# Changing a nanobody against EthD one residue at a time

The target was the ethyl tert-butyl ether degradation protein EthD from Frankiaceae: MIKVVVLLKRRPGLSLAEFIDHYETVHVPLATRLSTRALRYERHFLHPIPNMVEAGPSVEPEYDVVTEIWYDDLAAFDADQRDARARPEQVAAVIADEKVLFDRAKTRIALAEDRVSDLTAG

The starting binder was a nanobody (VHH) of 122 residues: QVQLVESGGALVQPGGSLRLSCAASGFTFSSYWMRWYRQAPGKEREWVATIQSDGITTAYEDSVKGRFTISRDDARNTVYLQMNSLKPEDTAVYYCAKNDPLARNPADLLSWGQGTQVTVSS

Structure prediction before any mutation:
Amino acid sequence: MIKVVVLLKRRPGLSLAEFIDHYETVHVPLATRLSTRALRYERHFLHPIPNMVEAGPSVEPEYDVVTEIWYDDLAAFDADQRDARARPEQVAAVIADEKVLFDRAKTRIALAEDRVSDLTAG
Amino acid sequence: QVQLVESGGALVQPGGSLRLSCAASGFTFSSYWMRWYRQAPGKEREWVATIQSDGITTAYEDSVKGRFTISRDDARNTVYLQMNSLKPEDTAVYYCAKNDPLARNPADLLSWGQGTQVTVSS
């Protein structure tokens, strides 16, 4: 089981509230039609907090959301992308929505490699 | 209690057909994605097919695409796997699975049935 992590910034001009509402009500249904092999699809919306390391006001975060998509393996993720090519109207709808929702040049995608500390040993 | 009961497994000749059924209870069947997995002797359990809750959107593992069809009957709380052009490499225990994408523990993302044996040999 793997997690694909997507880092996304909202399109300039959207408030965070507008971004969250659009992502959840419009984008998620469009994306899930093309993600049939996915086991889980999570959005972790980021709200700024005071910078505990540097003095001064909070800086605009580089990203507004950490999206996680869970698959059996990377091949399952790649196969969803491959199958999407057979559904060009659905792909076009997702891309069109990405253009009004995200700053697409800032999108980053990676696999998560998790490490967990055992906090019960003490 | 989520319960999934597979049936329809049999011994068949190469090139034959089978229809597997999975009777589901203990949850709102029409709201959930349903999946088939299989496990051949000495191998890990592998994903075979998924059907989304709309009853239309499906995906298949490459080796079964065009030969197997997943379907659902929400009125009967049943998911099916129609298997055509069966090959010896399709020999496995076939498991029905309910996708629970909100489970806190990754081990609980899927709820399993007991499995049904399919054997393809001359």

The site centred on a stretch of the target running from helix residues T32 and R33, through a loop from S35 to A38, into strand residues L39 and R40. Around it lay the strand residues K3, E42, H44, E68 and W70, together with M1, D72, D83 and R87. Residues are numbered sequentially along each chain, with no antibody numbering scheme. All structures and effects on binding described here were computed rather than measured, and they may be mistaken.

In the starting model, the binder's first two complementarity-determining regions, CDR1 and CDR2, met the target's helix and the following loop, while CDR3 lay against the target's L39, R40 and W70. The nanobody framework also took part, reaching the target's R37, D72, R82 and D83. Each round made one change to the best design so far and was judged against that design.

1. Changing T to S at position 58, in CDR2, greatly reduced predicted binding. The threonine had only grazed the target's T36 and R87, whereas the serine made a backbone hydrogen bond to R87, and the binder's T57 came to rest on the target's R33. However, the binder's R35 lost its salt bridge to the target's D72, its A59 left the target's R37, and its D62 came near the similarly charged D83 of the target. Removing one methyl group may have shifted the fit enough to cost more than the new contacts supplied. T58 was kept.

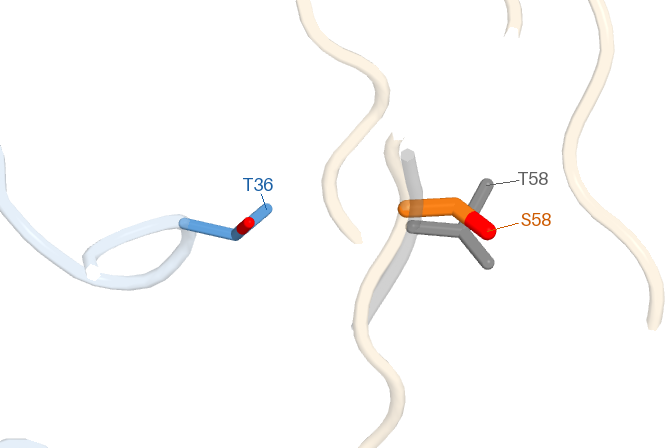
T to S at position 58 is shown beside target T36, with the old side chain in gray, the new one in orange and the target in blue. Here and below, any dashes link polar atoms that lie close in one sampled model; the discussion ignores those that don't recur across predictions.

2. Replacing P with A at position 101, in CDR3, was predicted to be very harmful. The backbone at P101 had formed a hydrogen bond with the target's R40, but the alanine variant could not be placed reliably on the target. Alanine has the same backbone carbonyl, so the likelier loss was the proline ring, which restricts backbone rotation and may have held the loop in a suitable shape. The proline stayed.

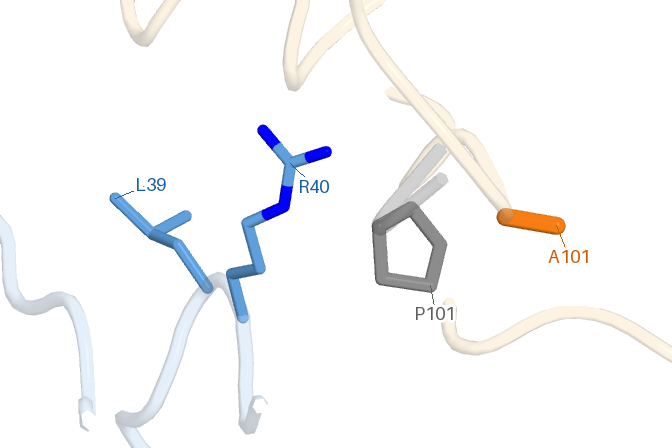
P to A at position 101 is shown with target L39 and R40, the variant laid onto the earlier design's pose.

3. With R to W at position 35, in CDR1, predicted affinity decreased sharply. The arginine had donated hydrogen bonds to the backbone of the target's R37 and A38, lain against L39 and formed a salt bridge with D72. No dependable model of the complex emerged with tryptophan. Its rigid, neutral ring probably could not replace a long, flexible side chain whose charged tip donates hydrogen bonds in several directions. The change was discarded.

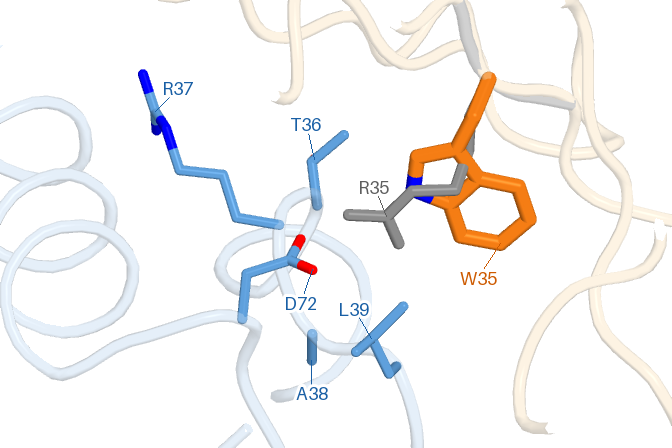
R to W at position 35 is overlaid on the earlier design's pose, with target T36, R37, A38, L39 and D72.

4. A change from L to F at position 110, in CDR3, was expected to reduce affinity severely. The leucine had made a hydrophobic contact with the target's L39, and with phenylalanine the binding arrangement became uncertain. Both side chains are nonpolar, which suggests a problem of size or shape: a broad, flat ring may have crowded the interface or disturbed CDR3 itself. Leucine was retained.

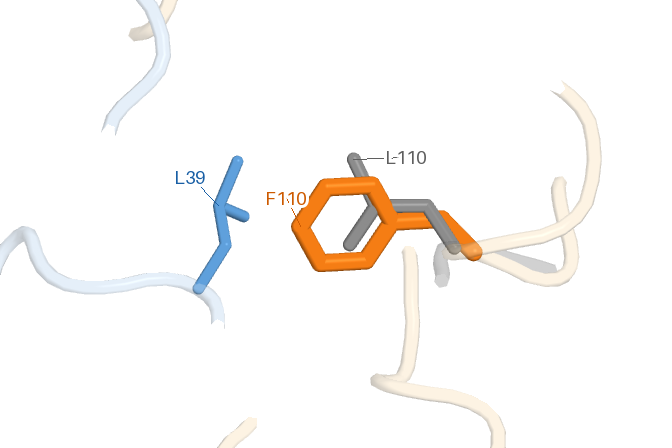
L to F at position 110 is shown beside target L39, with the variant placed on the earlier design's pose.

5. Predicted binding was reduced by T to Q at position 58, though less than it had been by serine. In place of threonine's faint contact with the target's T36 and R87, glutamine made a backbone hydrogen bond to R87. The salt bridge between the binder's R35 and the target's D72 again disappeared, which may have contributed to the decline. The starting sequence remained the best design so far.

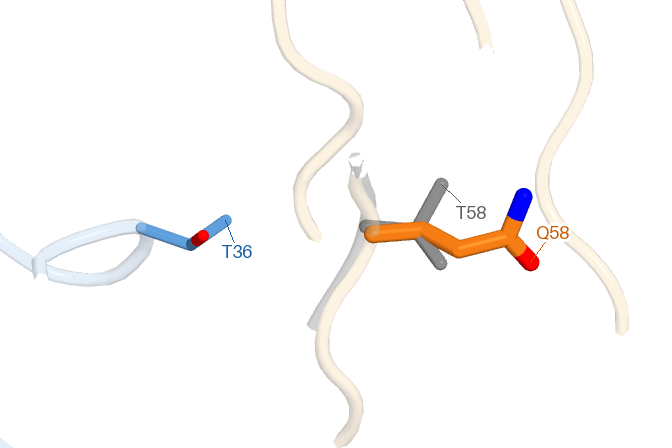
T to Q at position 58 is shown with target T36.

6. Changing T to H at position 58 was predicted to be harmful. Histidine also gained the backbone hydrogen bond to the target's R87, this time with no loss elsewhere, so the contacts did not explain the result. Nor could the lost salt bridge be the common cause at this position. Serine, glutamine and histidine all lack threonine's branch next to the backbone, which may have helped to keep this part of CDR2 extended. T58 again stayed.

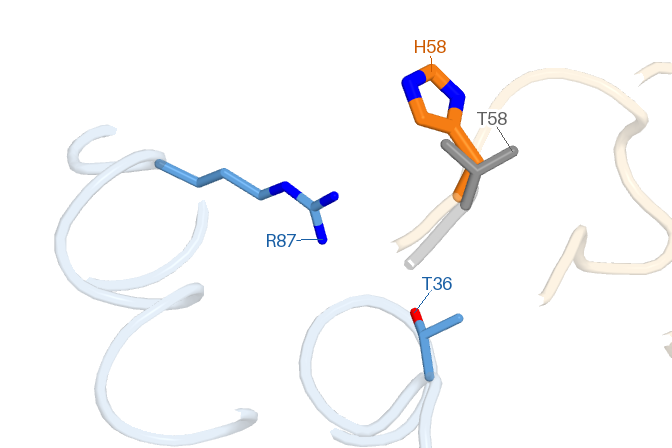
T to H at position 58 is shown with target T36 and R87.

7. After R to W at position 104, in CDR3, predicted affinity decreased greatly. The arginine had only brushed the target's R40, yet the tryptophan variant had no convincing position on the target. So slight a contact did not account for so large an effect. The bulky ring may have altered the loop, or the positive charge may have been useful near the target's acidic residues. The change was not kept.

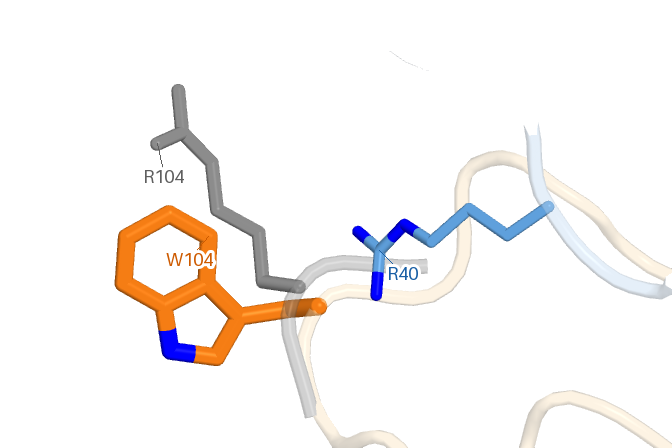
R to W at position 104 is shown beside target R40.

8. Replacing D with K at position 108, in CDR3, improved predicted binding. Neither residue made a lasting contact with the target. Elsewhere, the binder's R104 gained a salt bridge with the target's E42, while its N99 stopped packing against the target's L39. One possible reading is that the negative aspartate had attracted R104 within the loop, and that reversing the charge freed the arginine to reach the target. The variant with K108 became the best design so far.

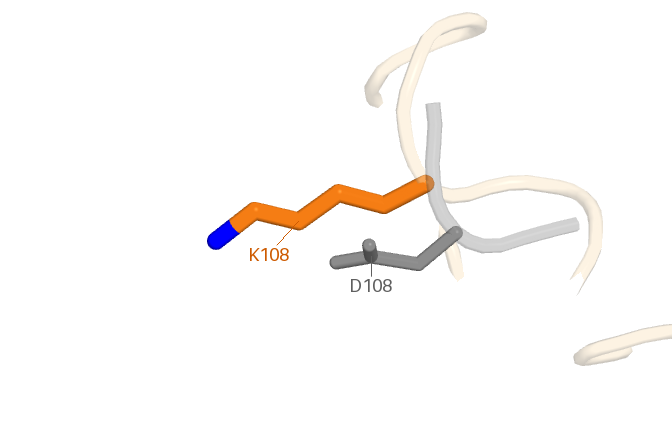
D to K at position 108 is shown, with no target residue close enough to be drawn.

9. The change from W to L at position 33, in CDR1, was expected to reduce affinity greatly. The tryptophan had rested against the target's S35 and T36, and the leucine variant could not be modelled on the target with confidence. Small residues such as these leave room for a broad ring to lie close along a loop. Leucine kept the hydrophobic character but probably covered too little of that surface. W33 was retained.

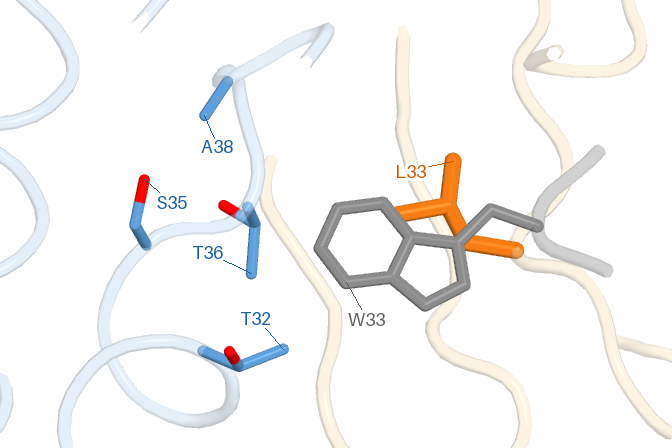
W to L at position 33 is shown with target T32, S35, T36 and A38.

10. Predicted binding was much reduced by T to H at position 50, in CDR2. The binder's threonine had sat against the target's T36, whereas histidine yielded no reliable complex. The binder's W33, Q52 and A59 also gathered around that target residue, so there was probably little space for a ring at position 50. The smaller side chain was kept.

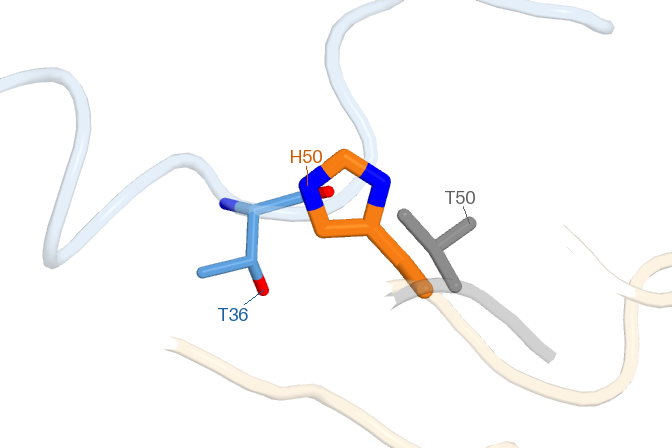
T to H at position 50 is shown beside target T36.

11. Changing D to N at position 100, in CDR3, was expected to enhance affinity. Both side chains made only marginal contact with the target's R40. The binder's D62 lost its salt bridge with the target's R82, and its L110 lost contact with the target's L39, so the contacts offered no explanation for the gain. Asparagine has nearly the shape of aspartate without the charge, which may have suited the internal arrangement of CDR3. N100 was carried forward alongside K108.

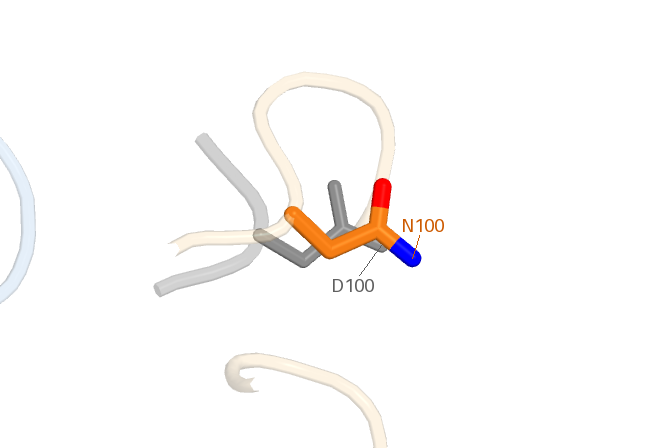
D to N at position 100 is shown, with no target residue near enough to appear.

12. With R to M at position 104, predicted affinity decreased steeply. In the best design so far, this arginine formed salt bridges with the target's E42 and E68 and lay against W70, despite being near the positive K3 and R40. Methionine held no steady contact, and the binder's L109 also left the target's L39. The binder's T58, D62 and K65 gained polar contacts with the target's R87, R82 and D83, respectively, but these did not compensate. A long, flexible side chain was apparently insufficient without a positive tip to meet the glutamates, and R104 stayed.

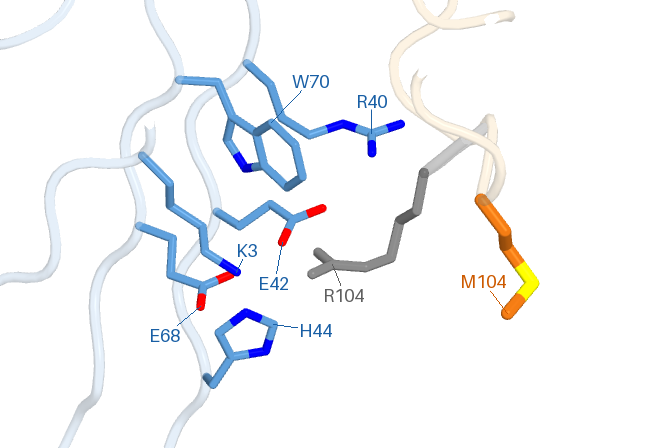
R to M at position 104 is shown among target K3, R40, E42, H44, E68 and W70.

13. Replacing R with T at position 104 was predicted to be very harmful. The short, neutral threonine kept none of the arginine's contacts with the target's E42, E68 and W70, and the binder's L109 again parted from the target's L39. A salt bridge between the binder's K65 and the target's D83 did not offset this. Aromatic, flexible nonpolar and small polar replacements had now all fared badly, suggesting that the position needed both reach and positive charge. The change was dropped.

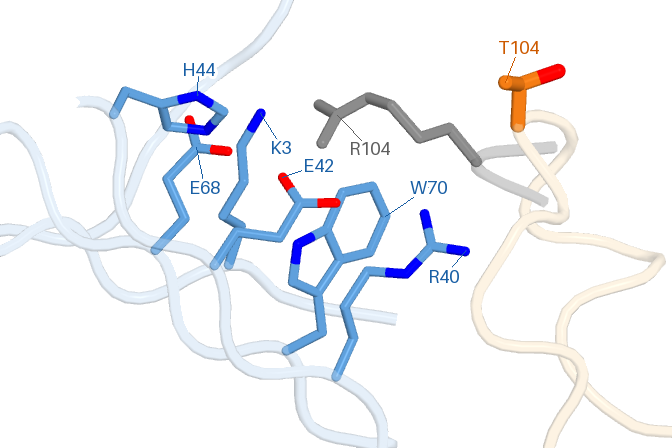
R to T at position 104 is shown with target K3, R40, E42, H44, E68 and W70.

14. A change from N to S at position 100 greatly reduced predicted binding. The asparagine's slight contact with the target's R40 vanished, while the binder's K65 gained a salt bridge with the target's D83 and its N99 settled against the target's L39. These contacts did not explain the decline. Because serine is also neutral, lack of charge alone could not be what favored asparagine; the length or hydrogen bonding of its amide may have supported the loop. N100 was kept.

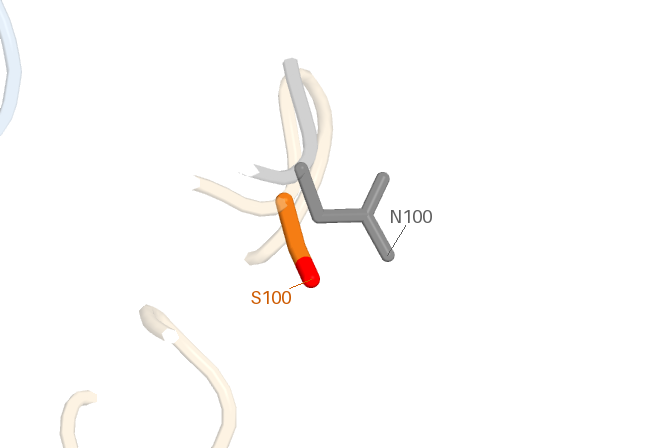
N to S at position 100 is shown, with no target residue within drawing distance.

15. Predicted affinity decreased sharply with Q to H at position 52, in CDR2. The glutamine had hydrogen bonded to the backbone of the target's T32 and to T36, bridging the helix and the loop. With histidine, the placement of the binder was uncertain. Histidine can also donate and accept hydrogen bonds, but its ring probably could not reproduce the reach and angles of the flexible amide. Q52 remained.

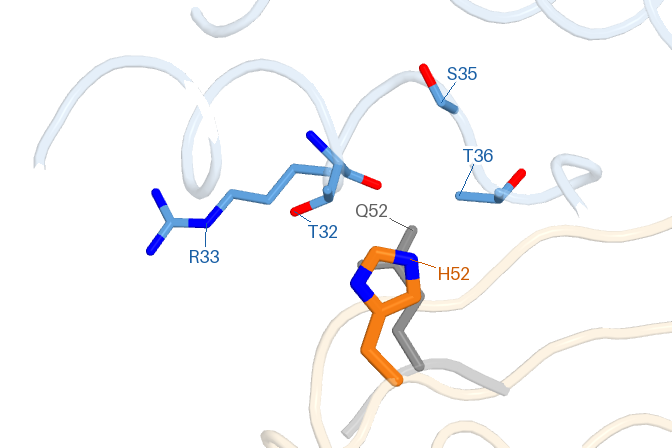
Q to H at position 52 is shown with target T32, R33, S35 and T36.

16. Changing W to N at position 33 was expected to reduce affinity severely. The tryptophan had spread across the target's T32, S35 and T36, and the asparagine variant gave no trustworthy complex. Since nonpolar leucine and polar asparagine both fared poorly, the important property was probably the large, flat surface of the ring. The change was discarded.

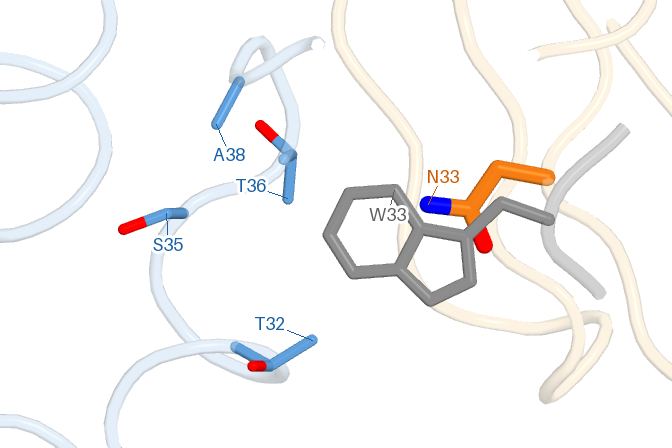
W to N at position 33 is shown beside target T32, S35, T36 and A38.

The best design overall carried D to N at position 100 and D to K at position 108: QVQLVESGGALVQPGGSLRLSCAASGFTFSSYWMRWYRQAPGKEREWVATIQSDGITTAYEDSVKGRFTISRDDARNTVYLQMNSLKPEDTAVYYCAKNNPLARNPAKLLSWGQGTQVTVSS

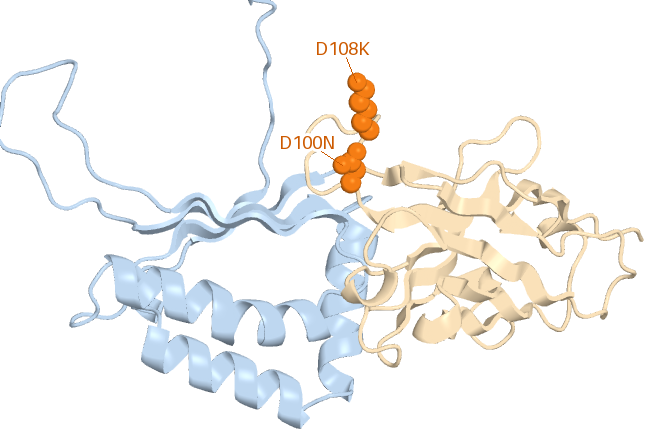
The whole final complex is shown with the target in pale blue, the binder in pale orange and the changed side chains, N100 and K108, as orange spheres.

Predicted binding was improved over the start, and the final interface was modelled with moderate confidence. Both retained changes removed a negative charge from CDR3 at a position with little or no target contact, so their effects were probably indirect.

Along the target's helix and loop, the predictions favored a broad aromatic ring at binder position 33 to cover T32, S35 and T36, a compact threonine at 50 against T36, and a glutamine at 52 to hydrogen bond with T32 and T36. They also favored arginine at 35, which in the final model bonded to the backbone of the target's A38 and lay against L39.

On the target's strands, the predictions favored a CDR3 with proline at 101 and a long, positive arginine at 104 that reached the target's E42, E68 and W70. The binder's N99 and A103 added hydrogen bonds to the target's L39 and R40, respectively, and its L109 packed against L39, R40 and W70, although these positions were never varied. Among the supporting positions, the preferred residues were threonine at 58, asparagine at 100 and lysine at 108. The predictions argued against introducing rings at 35, 50, 52, 104 or 110, shrinking W33 or N100, replacing T58 or P101, or removing the charge of R104, even where a change brought new contacts elsewhere.